# uL22 and an antibody Fv: single and paired changes, worked through in order

The target is the large ribosomal subunit protein uL22, from Bacteria candidate phyla.

Target sequence: MQAVAHTKYTRISSKKAVIVADLVRGMSIPEALNTLQFTPKKAARILYKLVHSATSNAISKIGETKLTEDDFIIKEIRVNGGPMIKRNQPRARGRAFLIRKRMSHITVVVETK

Starting antibody Fv (H: heavy chain, L: light chain, residues counted straight along each chain): VH: EVQLVESGGGLVQPGGSLRLSCAASGFTLNRRPMHWVRQAPGKGLEWVGWIIAKIGITDYADSVKGRFTISADTSKNTAYLQMNSLRAEDTAVYYCARPHLRNLYWGQGTLVTVSS VL: DIQMTQSPSSLSASVGDRVTITCRASQDIGNFLAWYQQKPGKAPKLLIYSADTLQSGVPSRFSGSGSGTDFTLTISSLQPEDFATYYCQQHNKQPYTFGQGTKVEIK

Predicted complex (target, then binder):
């Protein structure tokens, strides 16, 4: 039994998100949520919400009141690069420089143990 | 049994250095963050910094950045706080804290006193 | 930095009283808020994480609520072992920051 949650166009580079995803890949849901909660990284906050959402979706989908977070593991985390937003930022001498804002699409799959 | 034990506290002069240790047992330091938190006498809690040993990432509060360095020796299952250029305001009990299972475990603390 | 302001700074209460402590964040922290209990000479103890989730082994008389910027810790019926200092802490954005503490004293 699997459930999925994903977020698209998230303002974080895929490199930064992968580092945190690697910390928790394959963990039980309680272990992963605990690790993410106390990891001081933007990607950890994003992944925390996504893992929690995927697990809640799984519990709701089955409709059983006996299933809890203890019954799930992280099956998969996918991090793909999204579009890069390019912006010119004005400078004092009237010249602009290019600012690149990277995005990611992140998918979390949870499954029953 | 899960335990964190801080050691290395003591009296030091302003401008001096001291290294604190946080020895872990019952789990490994690998994939989880280890935090240093301090508490000045009669005051509240202040976050100092953190490390994840597996990926070698650290960061620090602005108040200690450039003076304190956090490291880990995974073979000894121990994290370290190297404190340099110590000031009177660094006087505090220093705790290490680390998530495990569904809890956040704390050591009992080690006192650092910075005084002439 | 995200500033955390607790209210009140201290309070006096009797065993059996309902006690409410508030914590306000200077910006939206979602539900990334923890509550700690600390007794003199001891390390802090985690009571509540994710704003409203009770840590294993913590009595059900403790509860948390709130999201965004305004959060509350409630002790429904104060017990003798609950006289301590309580801290909120945000862990949404580095640096992690604590409230200044609320000392709960016996009346």
């Amino acid at each position: 039994m699997q459930a999925v949650a994903h977020t698209k166009y998230t303002r974080i580079s895929s490199k930064k998100a992968v580092i945190v995803a690697d910390l928790v890949r394959g963990m039980s849901i309680p272990e992963a949520l605990n690790t993410l909660q106390f990891t001081p990284k933007k990607a950890a906050r994003i992944l925390y919400k996504l893992v929690h959402s995927a697990t809640s979706n799984a519990i709701s989908k089955i409709g059983e009141t006996k299933l809890t977070e203890d019954d799930f593991i992280i099956k998969e985390i996918r991090v793909n690069g999204g579009p890069m937003i390019k912006r010119n930022q004005p400078r004092a001498r009237g010249r602009a420089f290019l600012i690149r804002k990277r995005m990611s699409h992140i998918t979390v799959v949870v499954e029953t143990k | 049994e899960v335990q964190l034990v801080e050691s290395g506290g003591g009296l030091v002069q302003p401008g001096g250095s001291l290294r604190l240790s946080c020895a872990a047992s019952g789990f490994t330091l690998n994939r989880r963050p280890m935090h240093w938190v301090r508490q000045a006498p009669g005051k509240g809690l202040e976050w100092v910094g953190w490390i994840i040993a597996k990926i070698g990432i650290t960061d620090y509060a602005d108040s200690v950045k450039g003076r304190f360095t956090i490291s880990a020796d995974t073979s000894k299952n121990t994290a370290y706080l190297q404190m340099n250029s110590l000031r009177a305001e660094d006087t505090a009990v220093y705790y290490c804290a680390r998530p495990h299972l569904r809890n956040l475990y704390w050591g009992q603390g080690t006192l650092v006193t910075v005084s002439s | 930095d995200i500033q955390m302001t607790q209210s009140p700074s201290s309070l006096s209460a009797s065993v059996g009283d309902r006690v409410t402590i508030t914590c306000r964040a200077s910006q939206d922290i979602g539900n990334f808020l923890a509550w700690y209990q600390q007794k003199p000479g001891k390390a802090p103890k985690l009571l509540i994480y994710s704003a409203d989730t009770l840590q294993s082994g913590v009595p059900s008389r403790f509860s948390g609520s709130g999201s965004g910027t305004d959060f509350t810790l409630t002790i429904s019926s104060l017990q003798p072992e609950d006289f301590a200092t309580y801290y909120c802490q945000q862990h949404n954005k580095q640096p992690y920051t604590f409230g200044q503490g609320t000392k709960v004293e016996i009346k």

Every structure here, and every statement about better or worse binding, comes from a structure prediction model judging its own modelled interfaces; nothing was measured at the bench.

## H:I57Y + H:R102S

This variant changed CDR-H2 and CDR-H3 of the starting sequence, the first working design. Given H:I57Y and H:R102S together, the binder was predicted to bind the target worse, so the working design stayed as it was. H:R102 had rested on target P30 and formed a salt bridge with target D70. Serine only grazed P30 and N34. At the other site, H:I57 had sat against target K41, while the tyrosine moved over to I19. Losing a charge pair is a plausible cause, since serine has no charge to offer D70, but the two changes were not separated.

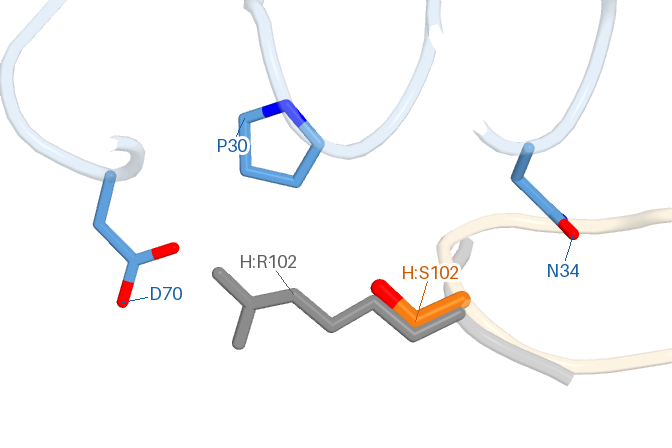
Close-up of H:R102S with target P30, N34 and D70; the old side chain is gray, the new one orange and the target's residues blue. Here and below, any dashes link polar atoms that lie close in one sampled model; the description keeps to bonds found in a majority of the models.

## L:Y49F

L:Y49 is a light-chain framework residue that lay against target Q37. With L:Y49F, the binder appeared to bind the target just as tightly in the model, and the change was not carried forward. Phenylalanine is tyrosine without the hydroxyl, and here it made only slight contact with Q37. The hydroxyl was probably doing little for binding, which would fit a tyrosine that had shown packing but no hydrogen bond.

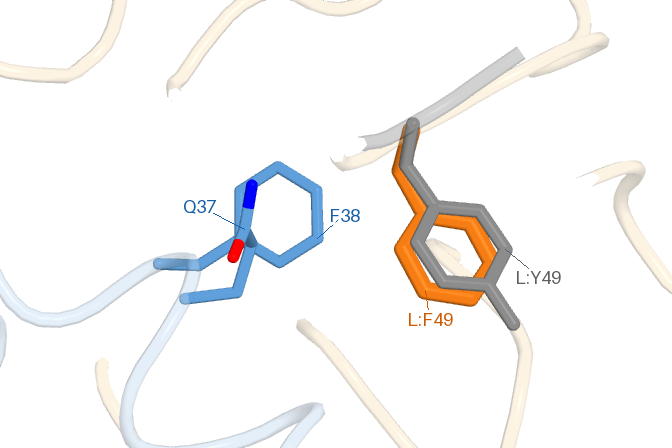
Close-up of L:Y49F, with target Q37 and F38.

## L:T53S + L:H91L

L:T53 is in CDR-L2 and L:H91 is in CDR-L3. Versus the working design, the variant with both changes was predicted to be the stronger binder, and it became the new working design. Position 53 had no steady contact with the target before or after. L:H91 had packed on target Q37 and hydrogen-bonded to both its side chain and its backbone. L:L91 gave up those bonds, lay against Q37 and F38, and made a backbone hydrogen bond to R45. L:Y96 also came to rest on F38. The contacts suggest that leucine mattered more, since a greasy side chain suits F38, though neither change was tried alone.

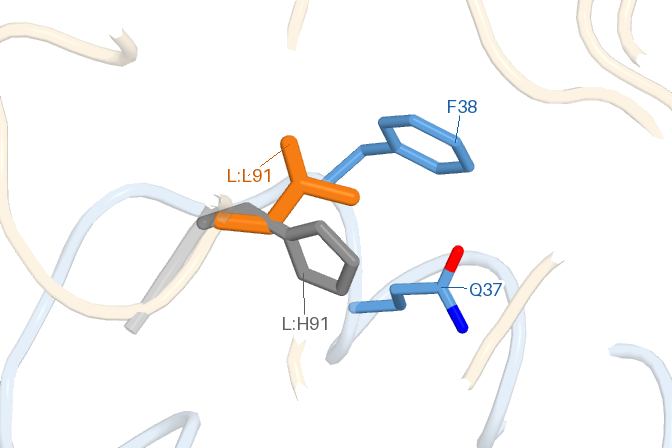
Close-up of L:H91L, with target Q37 and F38.

## L:F32H + L:L91N

Here the changes fell in CDR-L1 and CDR-L3. Given both, the binder was predicted to bind the target much worse, and the working design was kept. L:F32 had covered target R45, Y48 and K49; the histidine held none of them steadily. L:N91 kept a backbone hydrogen bond, now to Q37, but lost the packing on Q37 and F38. The heavy chain shifted too: H:P33, H:H35 and H:W50 lost contacts with T39, P40 and K41 respectively, while H:I52 and H:I55 picked up new ones. Swapping two hydrophobic side chains for polar ones probably loosened the light chain's hold, but the shares can't be divided.

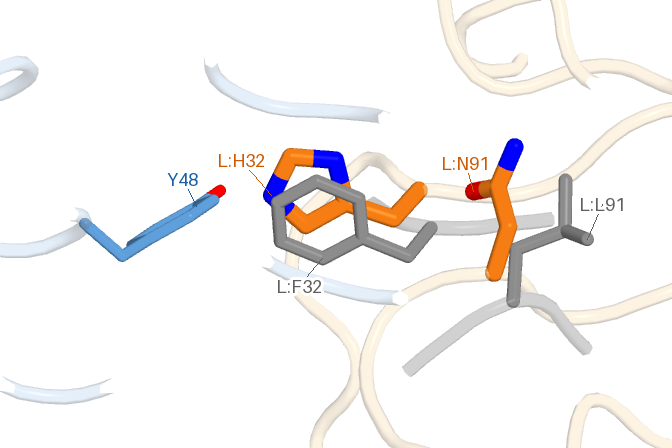
Close-up of L:F32H and L:L91N, with the old binder laid onto the new pose and target Y48 drawn.

## L:F32E + L:L91H

This variant put an acid in CDR-L1 and restored the starting histidine in CDR-L3. With both changes, the binder appeared to bind the target far less tightly in the model, so neither was kept. On paper, a glutamate near target R45 and K49 sounds attractive. In the predicted pose, L:E32 made no steady contact with the target at all, and L:H91 only grazed Q37. H:R102 lost its packing on P30, H:N103 its backbone hydrogen bond to N34, and L:Y49 its packing on Q37. The likely lesson is that opposite charge nearby did not replace the phenylalanine's broad packing.

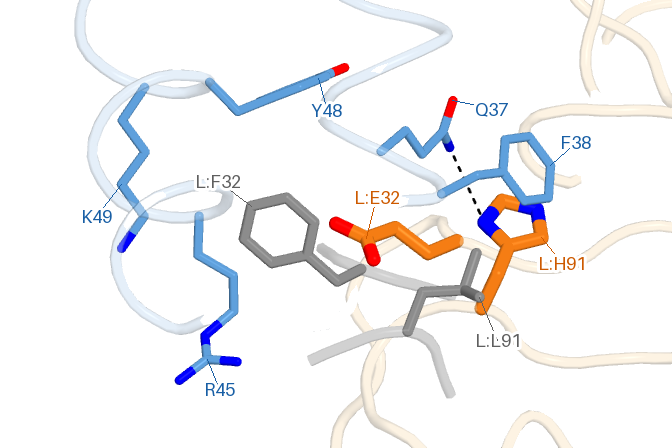
Close-up of L:F32E and L:L91H, with target Q37, F38, R45, Y48 and K49.

## H:H100N

H:H100 sits in CDR-H3, where it only brushed target N34. Versus the working design, the H:H100N variant was predicted to be an equally good binder, so it was not carried forward. The asparagine formed a backbone hydrogen bond to N34. Meanwhile H:I55 gained packing on target L23 and H:R31 lost its own. These small gains and losses may simply have cancelled out.

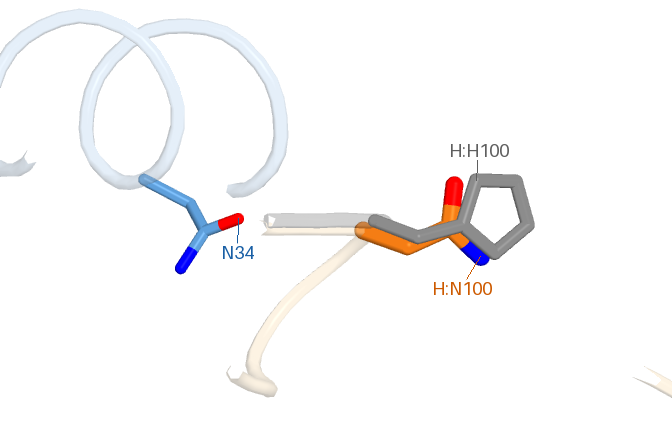
Close-up of H:H100N, with target N34.

## H:R31L + H:L101W

These changes were in CDR-H1 and CDR-H3. Given both, the binder was expected to bind the target no differently, and the working design stayed put. H:R31 had hydrogen-bonded to the backbones of target L23 and R25 while also resting on L23. Leucine kept only the L23 packing. H:W101 preserved the backbone hydrogen bond to N34 and added packing on E31. Either the arginine's hydrogen bonds were worth little, or the tryptophan made up for them; this pair can't say which.

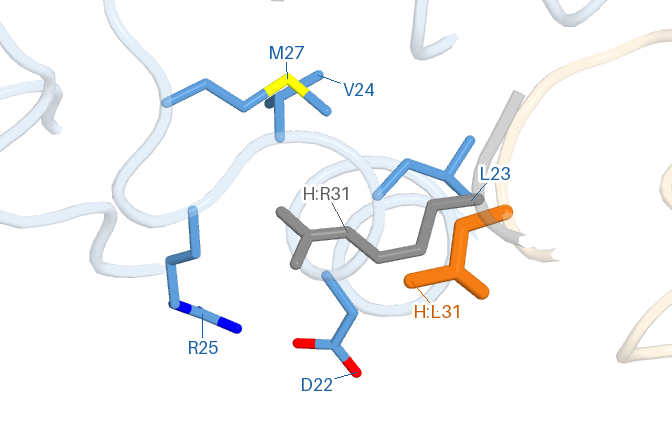
Close-up of H:R31L, with target D22, L23, V24, R25 and M27.

## H:R32Q + L:L91G

One change was in CDR-H1, the other in CDR-L3. With both, the binder appeared to bind the target less tightly in the model, and neither was kept. H:R32 had packed on target E31 and T35 and paired its positive charge with E31. Glutamine, which is neutral, made only loose contact with M27, E31 and T35. L:G91, with no side chain to pack, dropped F38 and the bond to R45 and just touched Q37. Around it, L:Y49 lost its packing on Q37, and L:Y96 lost hydrogen bonds to R45 and the backbone of T39. Both changes plausibly hurt, one by removing charge and the other by removing bulk.

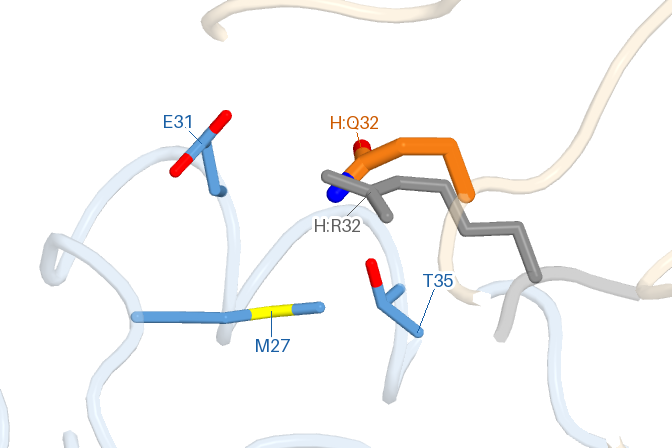
Close-up of H:R32Q, with target M27, E31 and T35.

## H:N103D + H:L104H

These are neighbours in CDR-H3. Versus the working design, the variant was predicted to be a much weaker binder, so the design was left alone. H:N103 had made a backbone hydrogen bond to target N34, and H:L104 had packed on F38. Neither replacement held any steady target contact. H:P33, H:H35 and H:P99 also let go of T39, P40 and N34. A polar histidine is probably a poor substitute for leucine against F38, but the aspartate may share the blame.

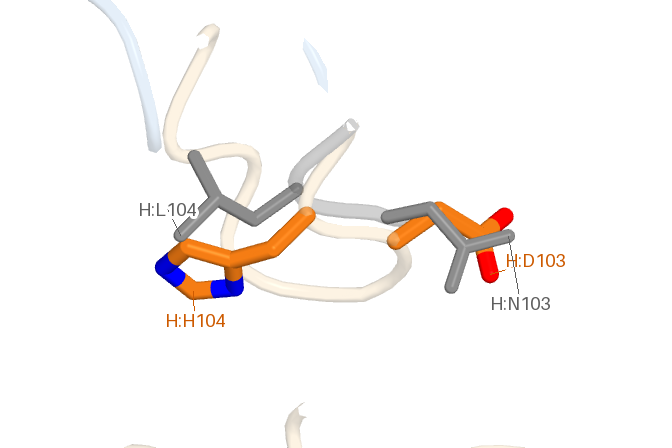
Close-up of H:N103D and H:L104H, with the old binder laid onto the new pose and no target residue close enough to be drawn.

## H:H100N + L:L91F

This variant combined the CDR-H3 asparagine seen earlier with a phenylalanine in CDR-L3. Given both, the binder was predicted to bind the target much worse, and the working design was kept. The model did not settle on a trustworthy arrangement, so there are no reliable new contacts to explain the result. Because H:H100N alone had been predicted neutral in this same design, suspicion falls on L:L91F. Phenylalanine is bulkier than leucine and may not have fitted, though that is a guess.

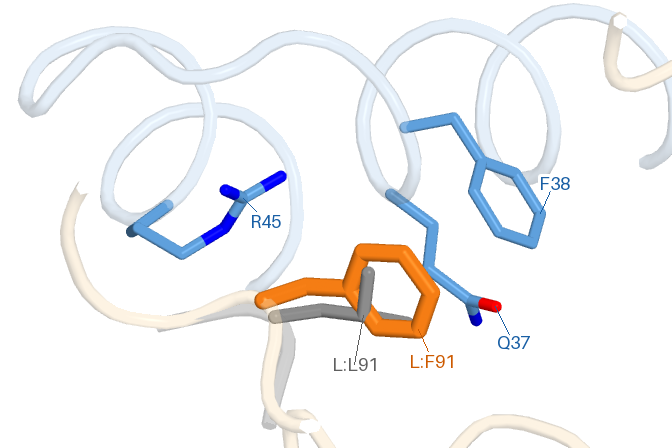
Close-up of L:L91F, with the variant laid onto the earlier design's pose and target Q37, F38 and R45 drawn.

## H:H100F + H:L101P

Both changes were in CDR-H3. With them, the binder appeared to bind the target less tightly in the model, and they were dropped. H:L101 had made a backbone hydrogen bond to target N34. H:P101 lost it and lay against E31 instead, while H:F100 made a backbone hydrogen bond to N34 of its own. H:R102 even gained a salt bridge with E69. On the light chain, L:Y49 and L:Y96 lost packing on Q37 and F38. The contacts near the changes don't clearly explain the drop, although proline's stiffness may have disturbed the loop.

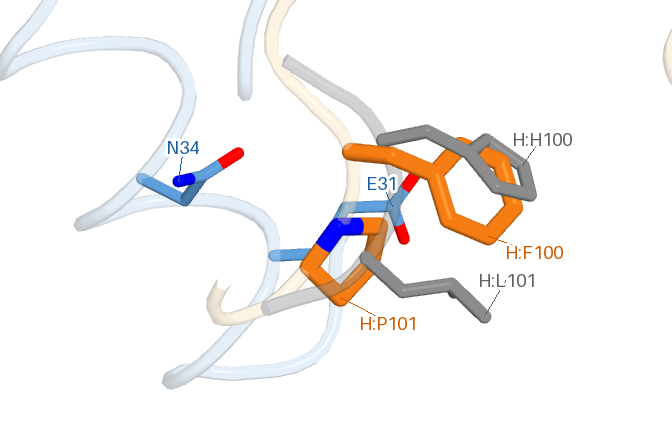
Close-up of H:H100F and H:L101P, with target E31 and N34.

## H:L104H + L:S50E

This variant paired the CDR-H3 histidine with a glutamate in CDR-L2. Versus the working design, it was predicted to be a far weaker binder, and nothing was carried forward. H:L104 lost its packing on target F38, and L:S50 lost its hydrogen bond to Y48; neither new side chain held a steady contact. H:P33, H:H35 and H:P99 again came away from T39, P40 and N34. H:L104H is the element shared with the earlier H:N103D variant, so it is a likely contributor, but it was never tested alone.

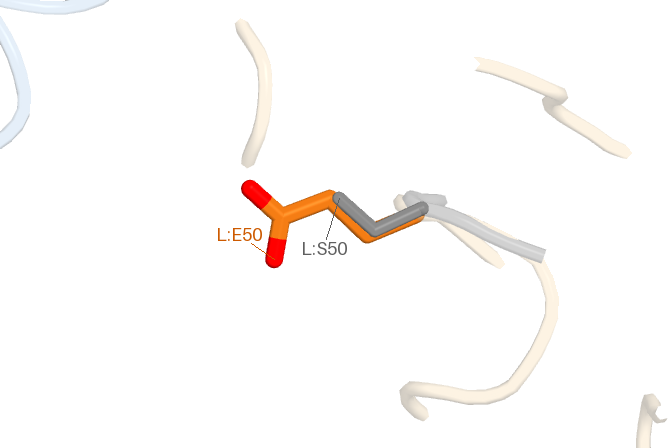
Close-up of L:S50E, with the old binder laid onto the new pose and no target residue close enough to be drawn.

## H:R31F + L:Y96W

One change was in CDR-H1, the other in CDR-L3. Given both, the binder was predicted to bind the target better, and this became the new working design. H:F31 kept the packing on target L23 but gave up the arginine's hydrogen bonds to the backbones of L23 and R25. L:Y96 had packed on F38 and P40 and hydrogen-bonded to R45 and the backbone of T39. L:W96 traded those bonds for packing across F38, T39 and P40. L:L46 also came to rest on F38, and L:Q94 hydrogen-bonded to the backbone of P40. More aromatic surface on this largely nonpolar patch probably helped, though the two changes were not separated.

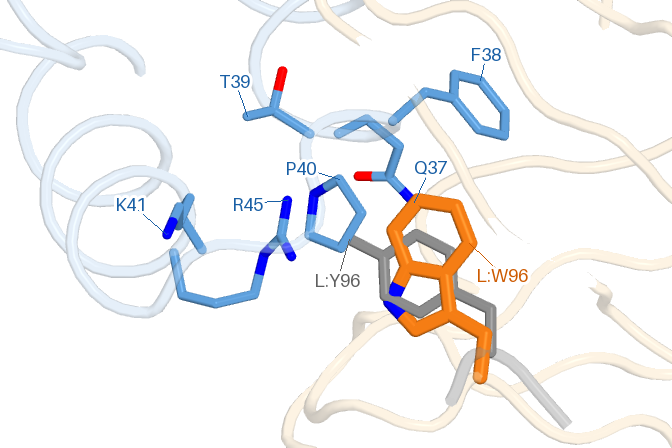
Close-up of L:Y96W, with target Q37, F38, T39, P40, K41 and R45.

## H:L101P + L:F32L

This variant brought the CDR-H3 proline back alongside a leucine in CDR-L1. With both, the binder appeared to bind the target far less tightly in the model, so the working design stayed. H:P101 again swapped the backbone hydrogen bond to target N34 for packing on E31, and H:H100 made a backbone bond to N34 instead. L:L32 still touched R45 but lost Y48 and K49. L:N92 gained hydrogen bonds to R45, while L:L91 lost its own. Leucine is hydrophobic but smaller than phenylalanine, so lost coverage is a reasonable part of the explanation.

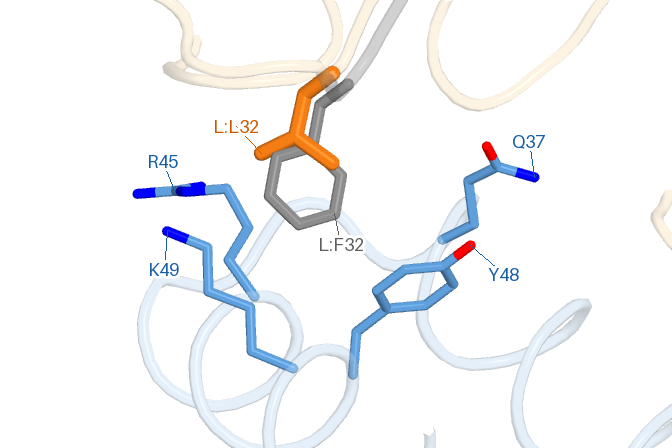
Close-up of L:F32L, with target Q37, R45, Y48 and K49.

## L:F32Q

This was a lone change in CDR-L1. Versus the working design, the L:F32Q variant was predicted to be the weaker binder, and phenylalanine was retained. Glutamine still lay against target R45 but no longer covered Y48 or K49. With nothing else altered, the loss can be put down to this position: a polar, non-aromatic chain probably can't replace the ring's contact with all three residues.

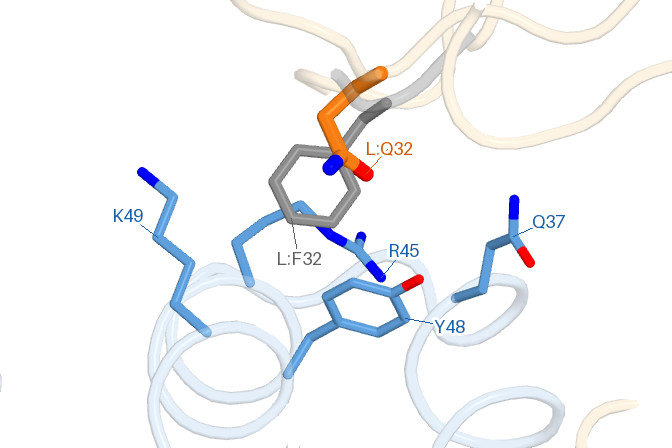
Close-up of L:F32Q, with target Q37, R45, Y48 and K49.

## H:P33N + H:R102H

These changes touched CDR-H1 and CDR-H3. Given both, the binder was predicted to bind the target worse, and neither was kept. H:P33 had packed on target F38 and T39. Asparagine replaced that with hydrogen bonds to T39 and the backbone of F38. H:H102 still rested on P30 but lost the salt bridge with D70. H:F31 also came off L23, while H:I57 reached I19. New hydrogen bonds evidently didn't cover the overall cost, and the missing charge pair is a plausible part of it.

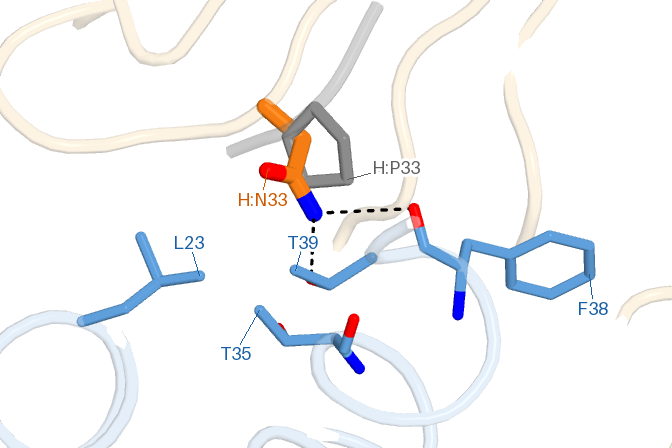
Close-up of H:P33N, with target L23, T35, F38 and T39.

## L:S50I

This single change was in CDR-L2. With L:S50I, the binder appeared to bind the target more tightly in the model, and it became the new working design. L:S50 had hydrogen-bonded to target Q37 and Y48. Isoleucine lost those bonds but packed on the same two residues, while L:L91 lost its packing on Q37. The larger hydrophobic side chain probably gained more from contact with Y48 and Q37 than serine did from its hydrogen bonds.

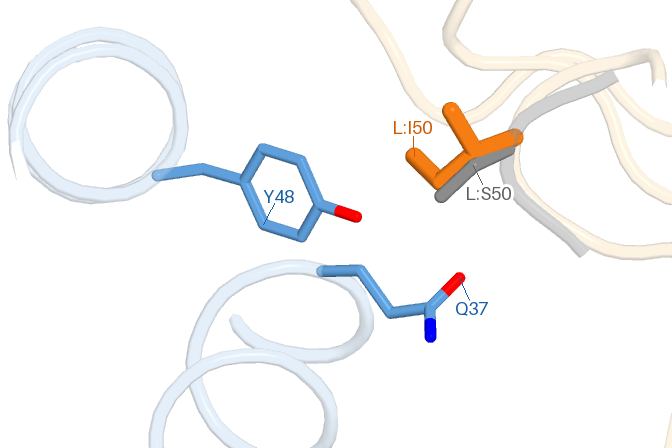
Close-up of L:S50I, with target Q37 and Y48.

## The final design

The best design overall was this last one, carrying H:R31F, L:S50I, L:T53S, L:H91L and L:Y96W. It was predicted to bind far better than the starting antibody, with a confidently modelled interface.

Final sequence: VH: EVQLVESGGGLVQPGGSLRLSCAASGFTLNFRPMHWVRQAPGKGLEWVGWIIAKIGITDYADSVKGRFTISADTSKNTAYLQMNSLRAEDTAVYYCARPHLRNLYWGQGTLVTVSS VL: DIQMTQSPSSLSASVGDRVTITCRASQDIGNFLAWYQQKPGKAPKLLIYIADSLQSGVPSRFSGSGSGTDFTLTISSLQPEDFATYYCQQLNKQPWTFGQGTKVEIK

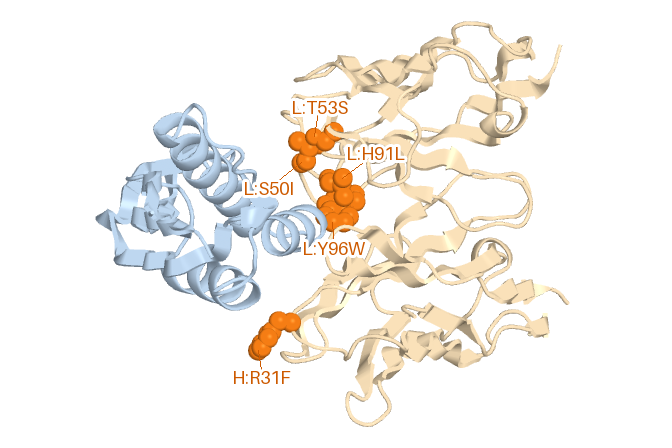
The whole final complex, with the target pale blue, the binder pale orange and the side chains that differ from the start shown as orange spheres.

## What this target wants from a binder

The predictions favor a hydrophobic centre built around target F38. In the final model, H:P33, H:P99, H:L104, L:L46, L:L91 and L:W96 all pack there. Keep H:L104 greasy: both variants with histidine were predicted far worse, though each carried a second change. Leucine looks best at L:91, where asparagine, histidine, glycine and phenylalanine all appeared in losing pairs. Tryptophan at L:96 is favored, with the caveat that it arrived together with H:R31F.

L:F32 has the clearest case for being left alone. It spans target R45, Y48 and K49, and glutamine was predicted worse by itself; histidine, glutamate and leucine also lost, in company. Next to it, L:50 favors isoleucine over serine, while glutamate appeared only in a much weaker pair.

At the edges, charge seems to matter. H:R32 pairs with target E31 and H:R102 with D70, and every variant that neutralised either one was predicted worse, always alongside another change. H:31, by contrast, seems content with a hydrophobic side chain against L23.

Be wary of proline at H:101, which lost in both pairs that included it. H:H100N and L:Y49F looked neutral, so those positions may offer some freedom. Overall, the predictions favor broad nonpolar packing in the middle, arginines facing the acids, and no trading of good packing for a polar group merely because a hydrogen bond looks possible.